Side-chain swaps in a nanobody against a LytTR-type domain

A lone tryptophan, with leucines and charged residues nearby, marked the site where a nanobody was modelled against an HTH LytTR-type domain-containing protein from Flavobacteriaceae. All structures, and all verdicts on whether a swap strengthened, weakened or maintained binding, came from computation rather than measurement.

Target sequence: MTISGKNKSETLKIFESDFVFAKAQQNYVDVYYKTEIGIEQKTFRNTLSNIMKQLPKAWQVHRSYLVNLDYLTSLEGNARKRFMRISETEETIPISQVYYEALHKRLSN

Starting nanobody, numbered sequentially along its chain: QVQLVESGGGLVQAGGSLRLSCAASGYIGNVALFGWFRQAPGKEREGVAAMFRASGVALYADSVKGRFTISRDKGKNTVYLQMDSLKPEDTATYYCAALTVYNGNISADHWGQGTQVTVSS

The predicted pose of the binder on its target:
């Protein structure tokens, strides 16, 4: 798959399975992906919503985070603060209450 | 496409146990979670337990926490629901489902035919 920003030179071509997670910061999205030498990161001038449309395996867990659930290792925290640990990185990924409740509603419906 | 076949339902007395199996076949690469759902007559279908396909992380409805356990075999193609301390209110048709991610959302797109669980008092 190909991920692009507003600038033509901001492109990344990876397999769907190589996507790990994405993090939005202001007007930029940092996309983390697996390579033969480990985890690499490329920054795109774009919105998280537009990047999400280019990532078939991305699940939005927070207003600023997309995660590939194939890399999930644990769900941690309590009712007030929940987060994910994912493989290939030490970074924890927050889960907002809105997205956590949406998952629970699907289990209850 | 993934295909799901449930088994293991039956009649059991209150306080008893049953173990349901869900055999998955076909393409599972786009499946994010496997889930167990149940539906009693005259009620809406409800989620019981789910497991993330890749990691094995489990989620449970409050009504079954501590009594039910979702698990899988090492090949990750069969998902189980161990149901302990069964109550008459657990009587339902139990369904296995495959939940996929599309455009940032999770939906239950593939269902088994269901297996009946009846808990007598």
């Amino acid at each position: 798959m190909t991920i692009s920003g507003k600038n033509k030179s901001e492109t990344l071509k990876i397999f769907e399975s190589d996507f790990v997670f994405a993090k939005a910061q202001q007007n930029y999205v940092d996309v983390y992906y697996k390579t033969e030498i480990g985890i690499e990161q490329k920054t795109f001038r774009n919105t998280l919503s537009n990047i999400m449309k280019q990532l078939p395996k991305a699940w939005q867990v927070h207003r600023s985070y997309l995660v590939n659930l194939d890399y999930l290792t644990s769900l941690e925290g309590n009712a007030r603060k929940r987060f994910m640990r994912i493989s290939e990185t030490e970074e924890t990924i927050p889960i907002s209450q809105v997205y956590y409740e949406a998952l629970h509603k699907r289990l209850s419906n | 496409q993934v295909q799901l076949v449930e088994s293991g339902g039956g009649l059991v007395q209150a306080g008893g146990s049953l173990r349901l199996s869900c055999a998955a076949s076909g393409y599972i690469g786009n499946v994010a979670l496997f889930g167990w759902f149940r539906q009693a007559p005259g009620k809406e279908r409800e989620g019981v337990a789910a497991m993330f396909r890749a990691s094995g992380v489990a989620l449970y409805a409050d009504s079954v926490k501590g009594r039910f356990t979702i698990s899988r075999d090492k090949g990750k193609n069969t998902v189980y629901l161990q149901m302990d301390s069964l109550k008459p209110e657990d009587t339902a048709t139990y369904y296995c489902a495959a939940l996929t991610v599309y455009n940032g959302n999770i939906s239950a797109d593939h269902w088994g035919q269901g297996t009946q669980v009846t808990v007598s008092s």

At the start, the nanobody's F52 in CDR2 and V101 and I106 in CDR3 gathered around that tryptophan, target W59. Each candidate was built from, and compared with, the best design so far, called the reference. Residues below belong to the nanobody unless labelled as the target's.

The first candidate combined A50F in CDR2 with V101M and I106Y. A50 had touched target L107, and the other two target W59, with I106 adding a backbone hydrogen bond to target R106. It ranked lower and gave no reliable pose. The larger side chains may have crowded the interface.

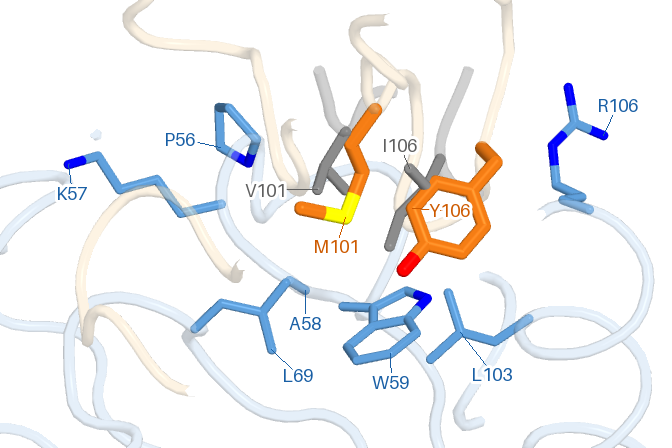
I106Y and V101M near target W59 and R106, with old side chains gray, new ones orange and target residues blue. Only one of the repeated predictions is pictured each time, with dashes for its possible hydrogen bonds; the description keeps to bonds found in a majority of the models.

The second candidate paired N30D, at a CDR1 position without lasting contacts, with V101L, where valine had met target W59. Predicted affinity rose, and both swaps entered the reference. In a shifted pose, L101 reached target K57, A58 and W59, while R53 lost its salt bridge to target D70. D30 found no steady partner, so leucine's longer reach was a plausible, though unisolated, explanation.

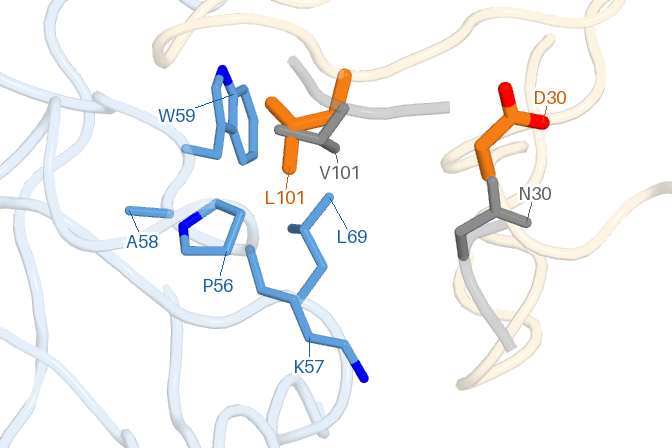
V101L and N30D, with target K57, A58 and W59.

Next came A32L in CDR1 and A54R in CDR2, whose alanines had respectively grazed target L69 and rested against target D70. This candidate ranked higher and became the reference. The pose moved again, with L32 settling against target L69 and R54 against target D70. Added hydrophobic contact or a positive charge near the aspartate could have helped, although no salt bridge appeared.

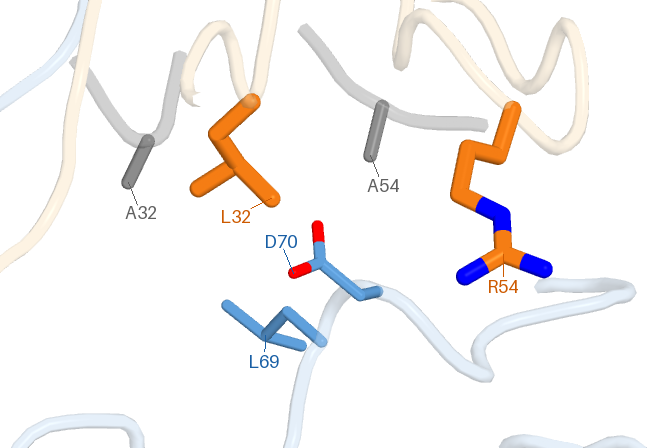
A32L and A54R beside target L69 and D70.

R54K was then joined by G104Y in CDR3. The arginine had lain against target D70, and the glycine's backbone had hydrogen-bonded to target R106. The pair was predicted to be severely deleterious, and no dependable complex emerged. A ring may not have fitted where the backbone approached so closely.

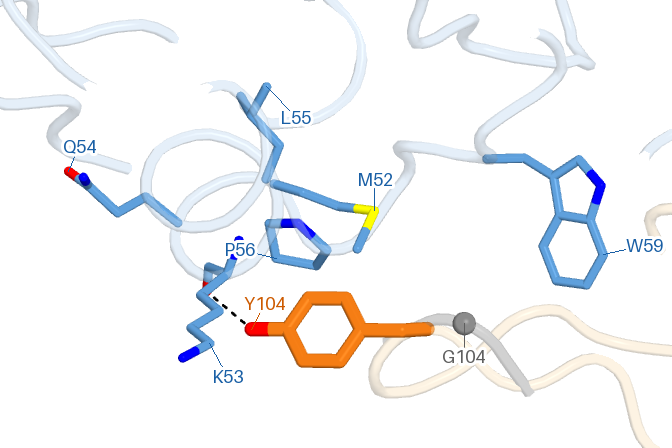
G104Y near target P56 and W59.

Another candidate combined R54K with G104A, at the same contacts with target D70 and R106. It ranked far worse, again without a credible pose. Position 104 perhaps needed glycine's small size or backbone freedom, but the shared lysine could also have explained both results.

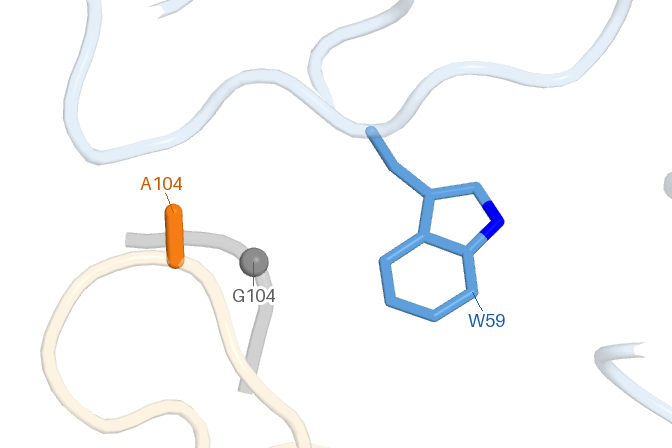
G104A beside target W59.

L33Y in CDR1 and L101R replaced one leucine touching target L107 and another touching target K57 and W59. Predicted affinity fell steeply, and the nanobody could not be placed with confidence. Arginine near a target lysine might have been repelled, or the tyrosine might have been too bulky.

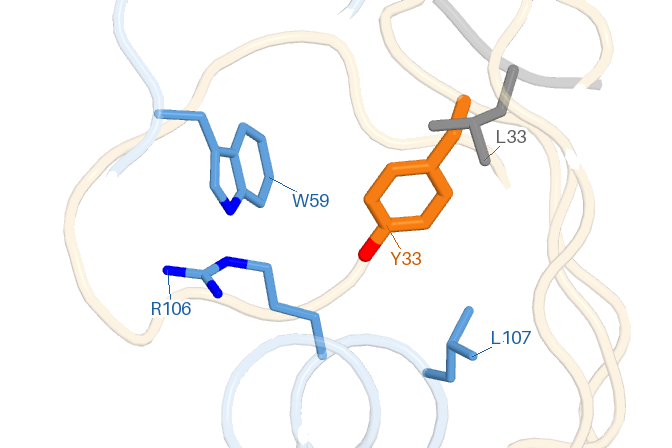
L33Y near target W59, R106 and L107.

The next candidate carried L59I in CDR2 and Y102T in CDR3. L59 had contacted target H104 and L107, while Y102 had hydrogen-bonded to target E16 and leaned on target P56. It ranked far lower. I59 touched target L75 and L107, but T102 held no steady contact, and N103 lost its backbone hydrogen bond to target P56. Threonine was probably too short to brace the loop, though its effect was not separated from isoleucine's.

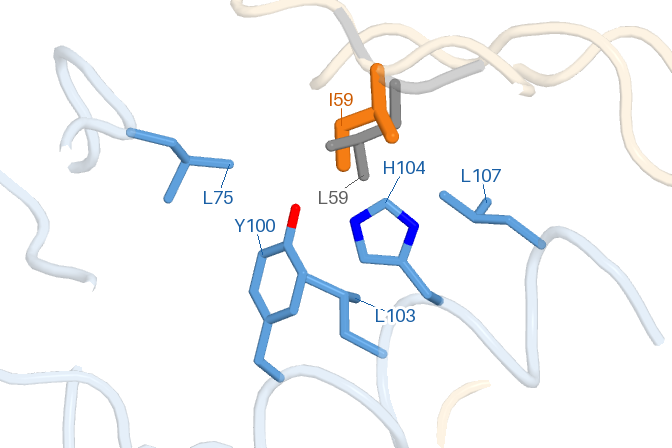
L59I among target L75, H104 and L107.

I106A, made alone, shortened a side chain that had touched target W59, R106 and L107. It was predicted to be highly damaging and left no trustworthy pose. The isoleucine likely filled a hydrophobic space that a methyl group could not.

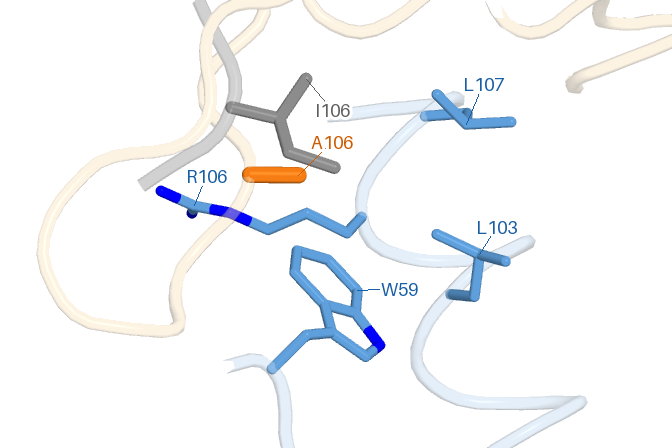
I106A beside target W59, R106 and L107.

R54N, also alone, replaced the arginine lying against target D70. The swap was predicted to be neutral, and the reference kept arginine. N54 hydrogen-bonded to the backbone of target D70, suggesting that positive charge was dispensable here.

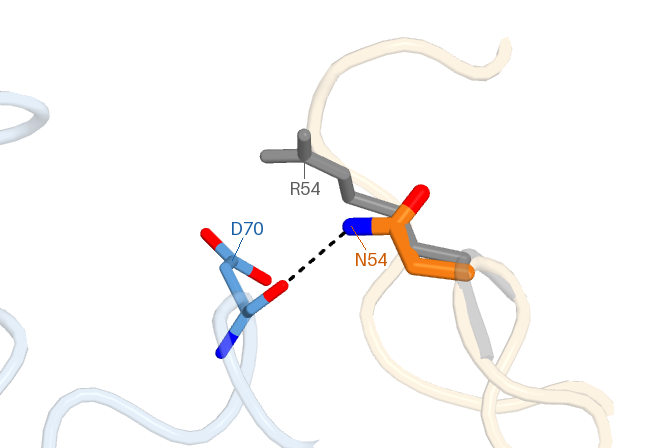
R54N beside target D70.

N103Y changed a CDR3 residue whose contact had been a backbone-to-backbone hydrogen bond with target P56. It ranked better and was carried forward. Tyrosine preserved that bond and also lay across target K53, L55 and P56. The gain belonged to this one swap, probably because the ring covered more surface without disturbing the backbone pairing.

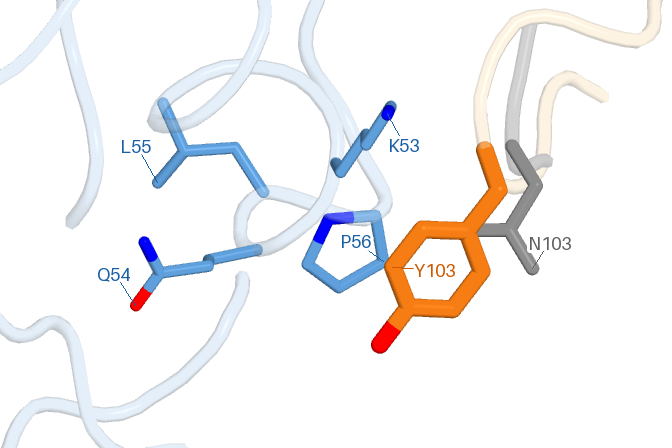
N103Y beside target K53, L55 and P56.

S55L in CDR2 came with Y103F and N105D. S55 had touched target T73, Y103 had covered target K53, L55 and P56, and N105 had brushed target R106. Predicted affinity fell sharply. With no reliable pose, contacts could not explain the loss, and it could not be pinned on the missing tyrosine hydroxyl.

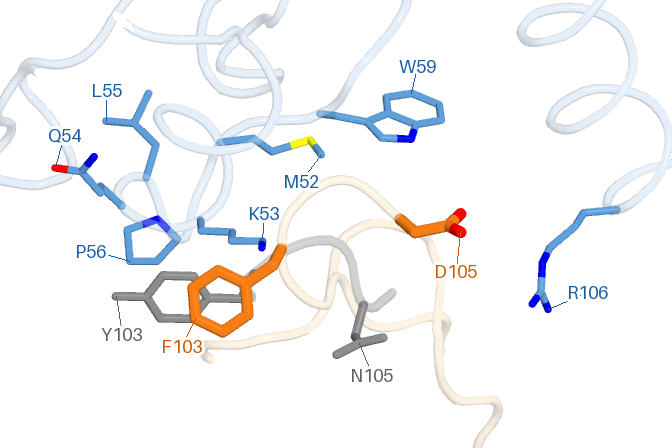
Y103F and N105D near target K53, P56 and R106.

L59F and Y103L replaced the leucine then touching target L103 and H104 and the tyrosine on target K53, L55 and P56. The candidate ranked worse. F59 spread over target L75, Y100, L103, H104 and L107, whereas the new leucine retained only target P56. Losing one ring may have outweighed gaining another, or the phenylalanine may have fitted poorly despite its wider reach.

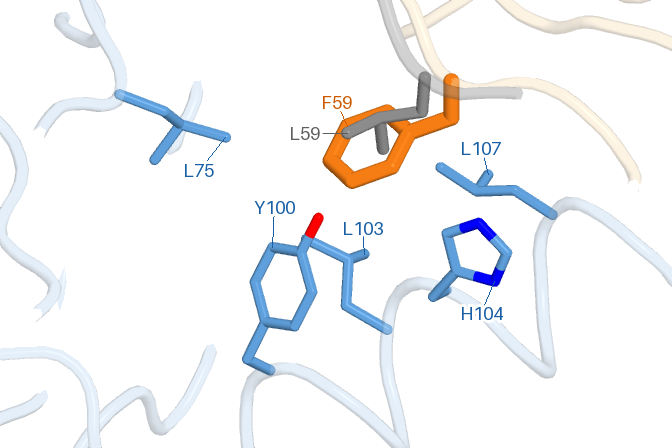
L59F among target L75, Y100, L103, H104 and L107.

L33K, on its own, exchanged the CDR1 leucine resting on target L107. It was predicted to be strongly deleterious. Lysine still touched that residue, while framework F37 gained target S108 and S55 lost target T73. The likely cost was holding a charge against a hydrophobic surface, even with the contact intact.

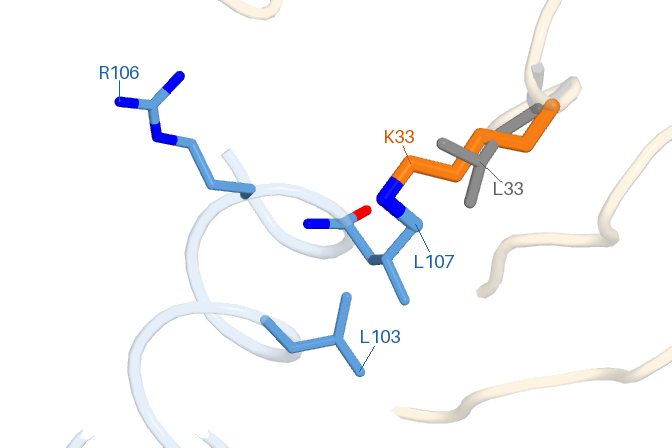
L33K near target L103, R106 and L107.

Another candidate joined L32K to L99T and N105G in CDR3. L32 had pressed against target L69, while L99 and N105 had only skimmed target L107 and R106, respectively. It ranked far lower, with no convincing placement. Making two leucine positions polar may have weakened hydrophobic contact, and glycine may have loosened the loop.

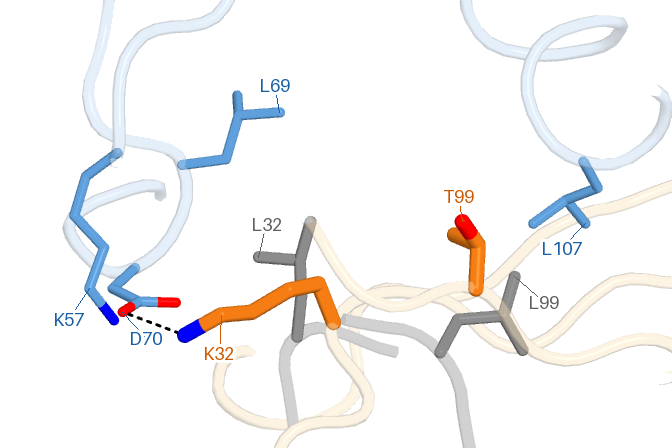
L32K and L99T with target L69, D70 and L107.

L32R and G104D altered the leucine on target L69 and the glycine then lightly touching target A58, W59 and R106. They were predicted to be very damaging, and the pose was uncertain. Either charge could have been costly to bury, and glycine's flexibility was also lost.

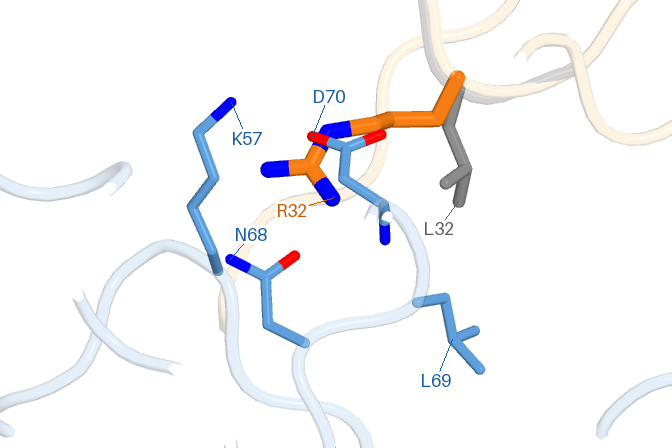
L32R, laid onto the earlier design's pose, near target K57, L69 and D70.

S55Y was combined with L99I and A108P in CDR3. S55 had met target T73, L99 had grazed target L107, and A108 had lacked a steady partner. The set was predicted to be advantageous and became the reference. Y55 lay against target Y71, L72, T73 and S87, hydrogen-bonding to the serine, and I99 made fuller contact with target L107. P108 still had no steady contact. Elsewhere, Y102 regained its bond to target E16, and R54 left target D70 to lie near the like-charged target K34. The tyrosine's reach, the isoleucine's fit and stiffening by proline could each have contributed.

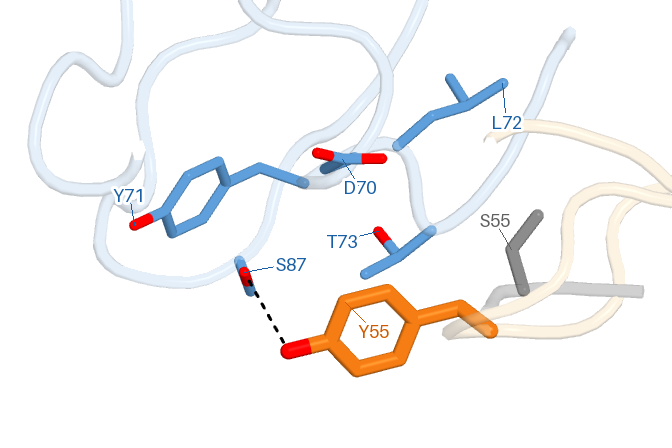
S55Y beside target Y71, L72, T73 and S87.

L32V, Y55R and Y103A were then made together. L32 had touched target L69 and D70, Y55 the patch around target T73 and S87, and Y103 target K53, L55 and P56. The candidate ranked far worse and yielded no dependable pose. Removing both rings and shortening the leucine probably sacrificed too much packing.

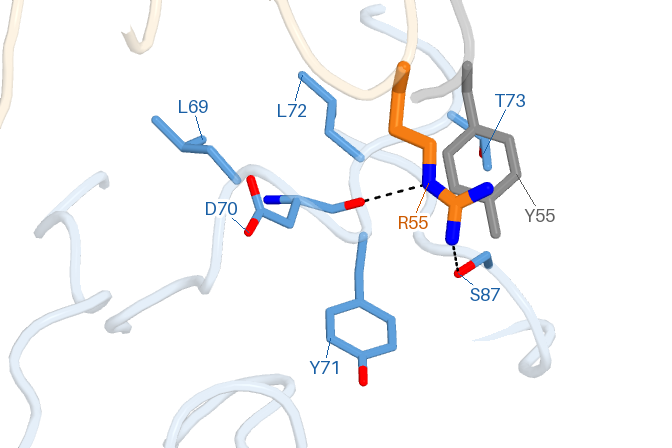
Y55R near target Y71, L72, T73 and S87.

The best design overall was the sixteenth candidate, carrying N30D, A32L, A54R, S55Y, L99I, V101L, N103Y and A108P. It ranked far higher than the start, and its interface was predicted with confidence.

Final sequence: QVQLVESGGGLVQAGGSLRLSCAASGYIGDVLLFGWFRQAPGKEREGVAAMFRRYGVALYADSVKGRFTISRDKGKNTVYLQMDSLKPEDTATYYCAAITLYYGNISPDHWGQGTQVTVSS

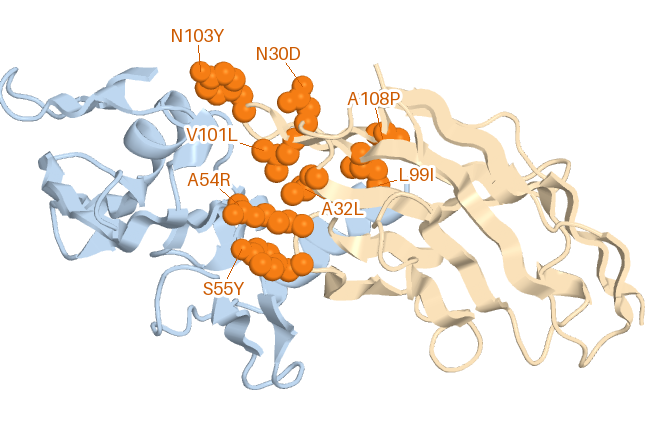
The whole final complex, with the target pale blue, the nanobody pale orange and side chains that differ from the start as orange spheres.

The predictions favored a hydrophobic center: L101 and I106 on target W59, L33 and I99 on target L107, and L32, F52 and V57 over the patch formed by target L69, L72 and L75. Around it they favored tyrosines combining packing with hydrogen bonds, namely Y55 by target S87, Y102 by target E16 and Y103 along target P56. Position 54 accepted asparagine as readily as arginine.

Single swaps gave the clearest guidance, favoring tyrosine at 103 and arguing against alanine at 106 or lysine at 33. More tentatively, since the swaps came in groups, the predictions favored keeping G104 and L59, preserving the interface tyrosines, and avoiding charged side chains at 32 and 101.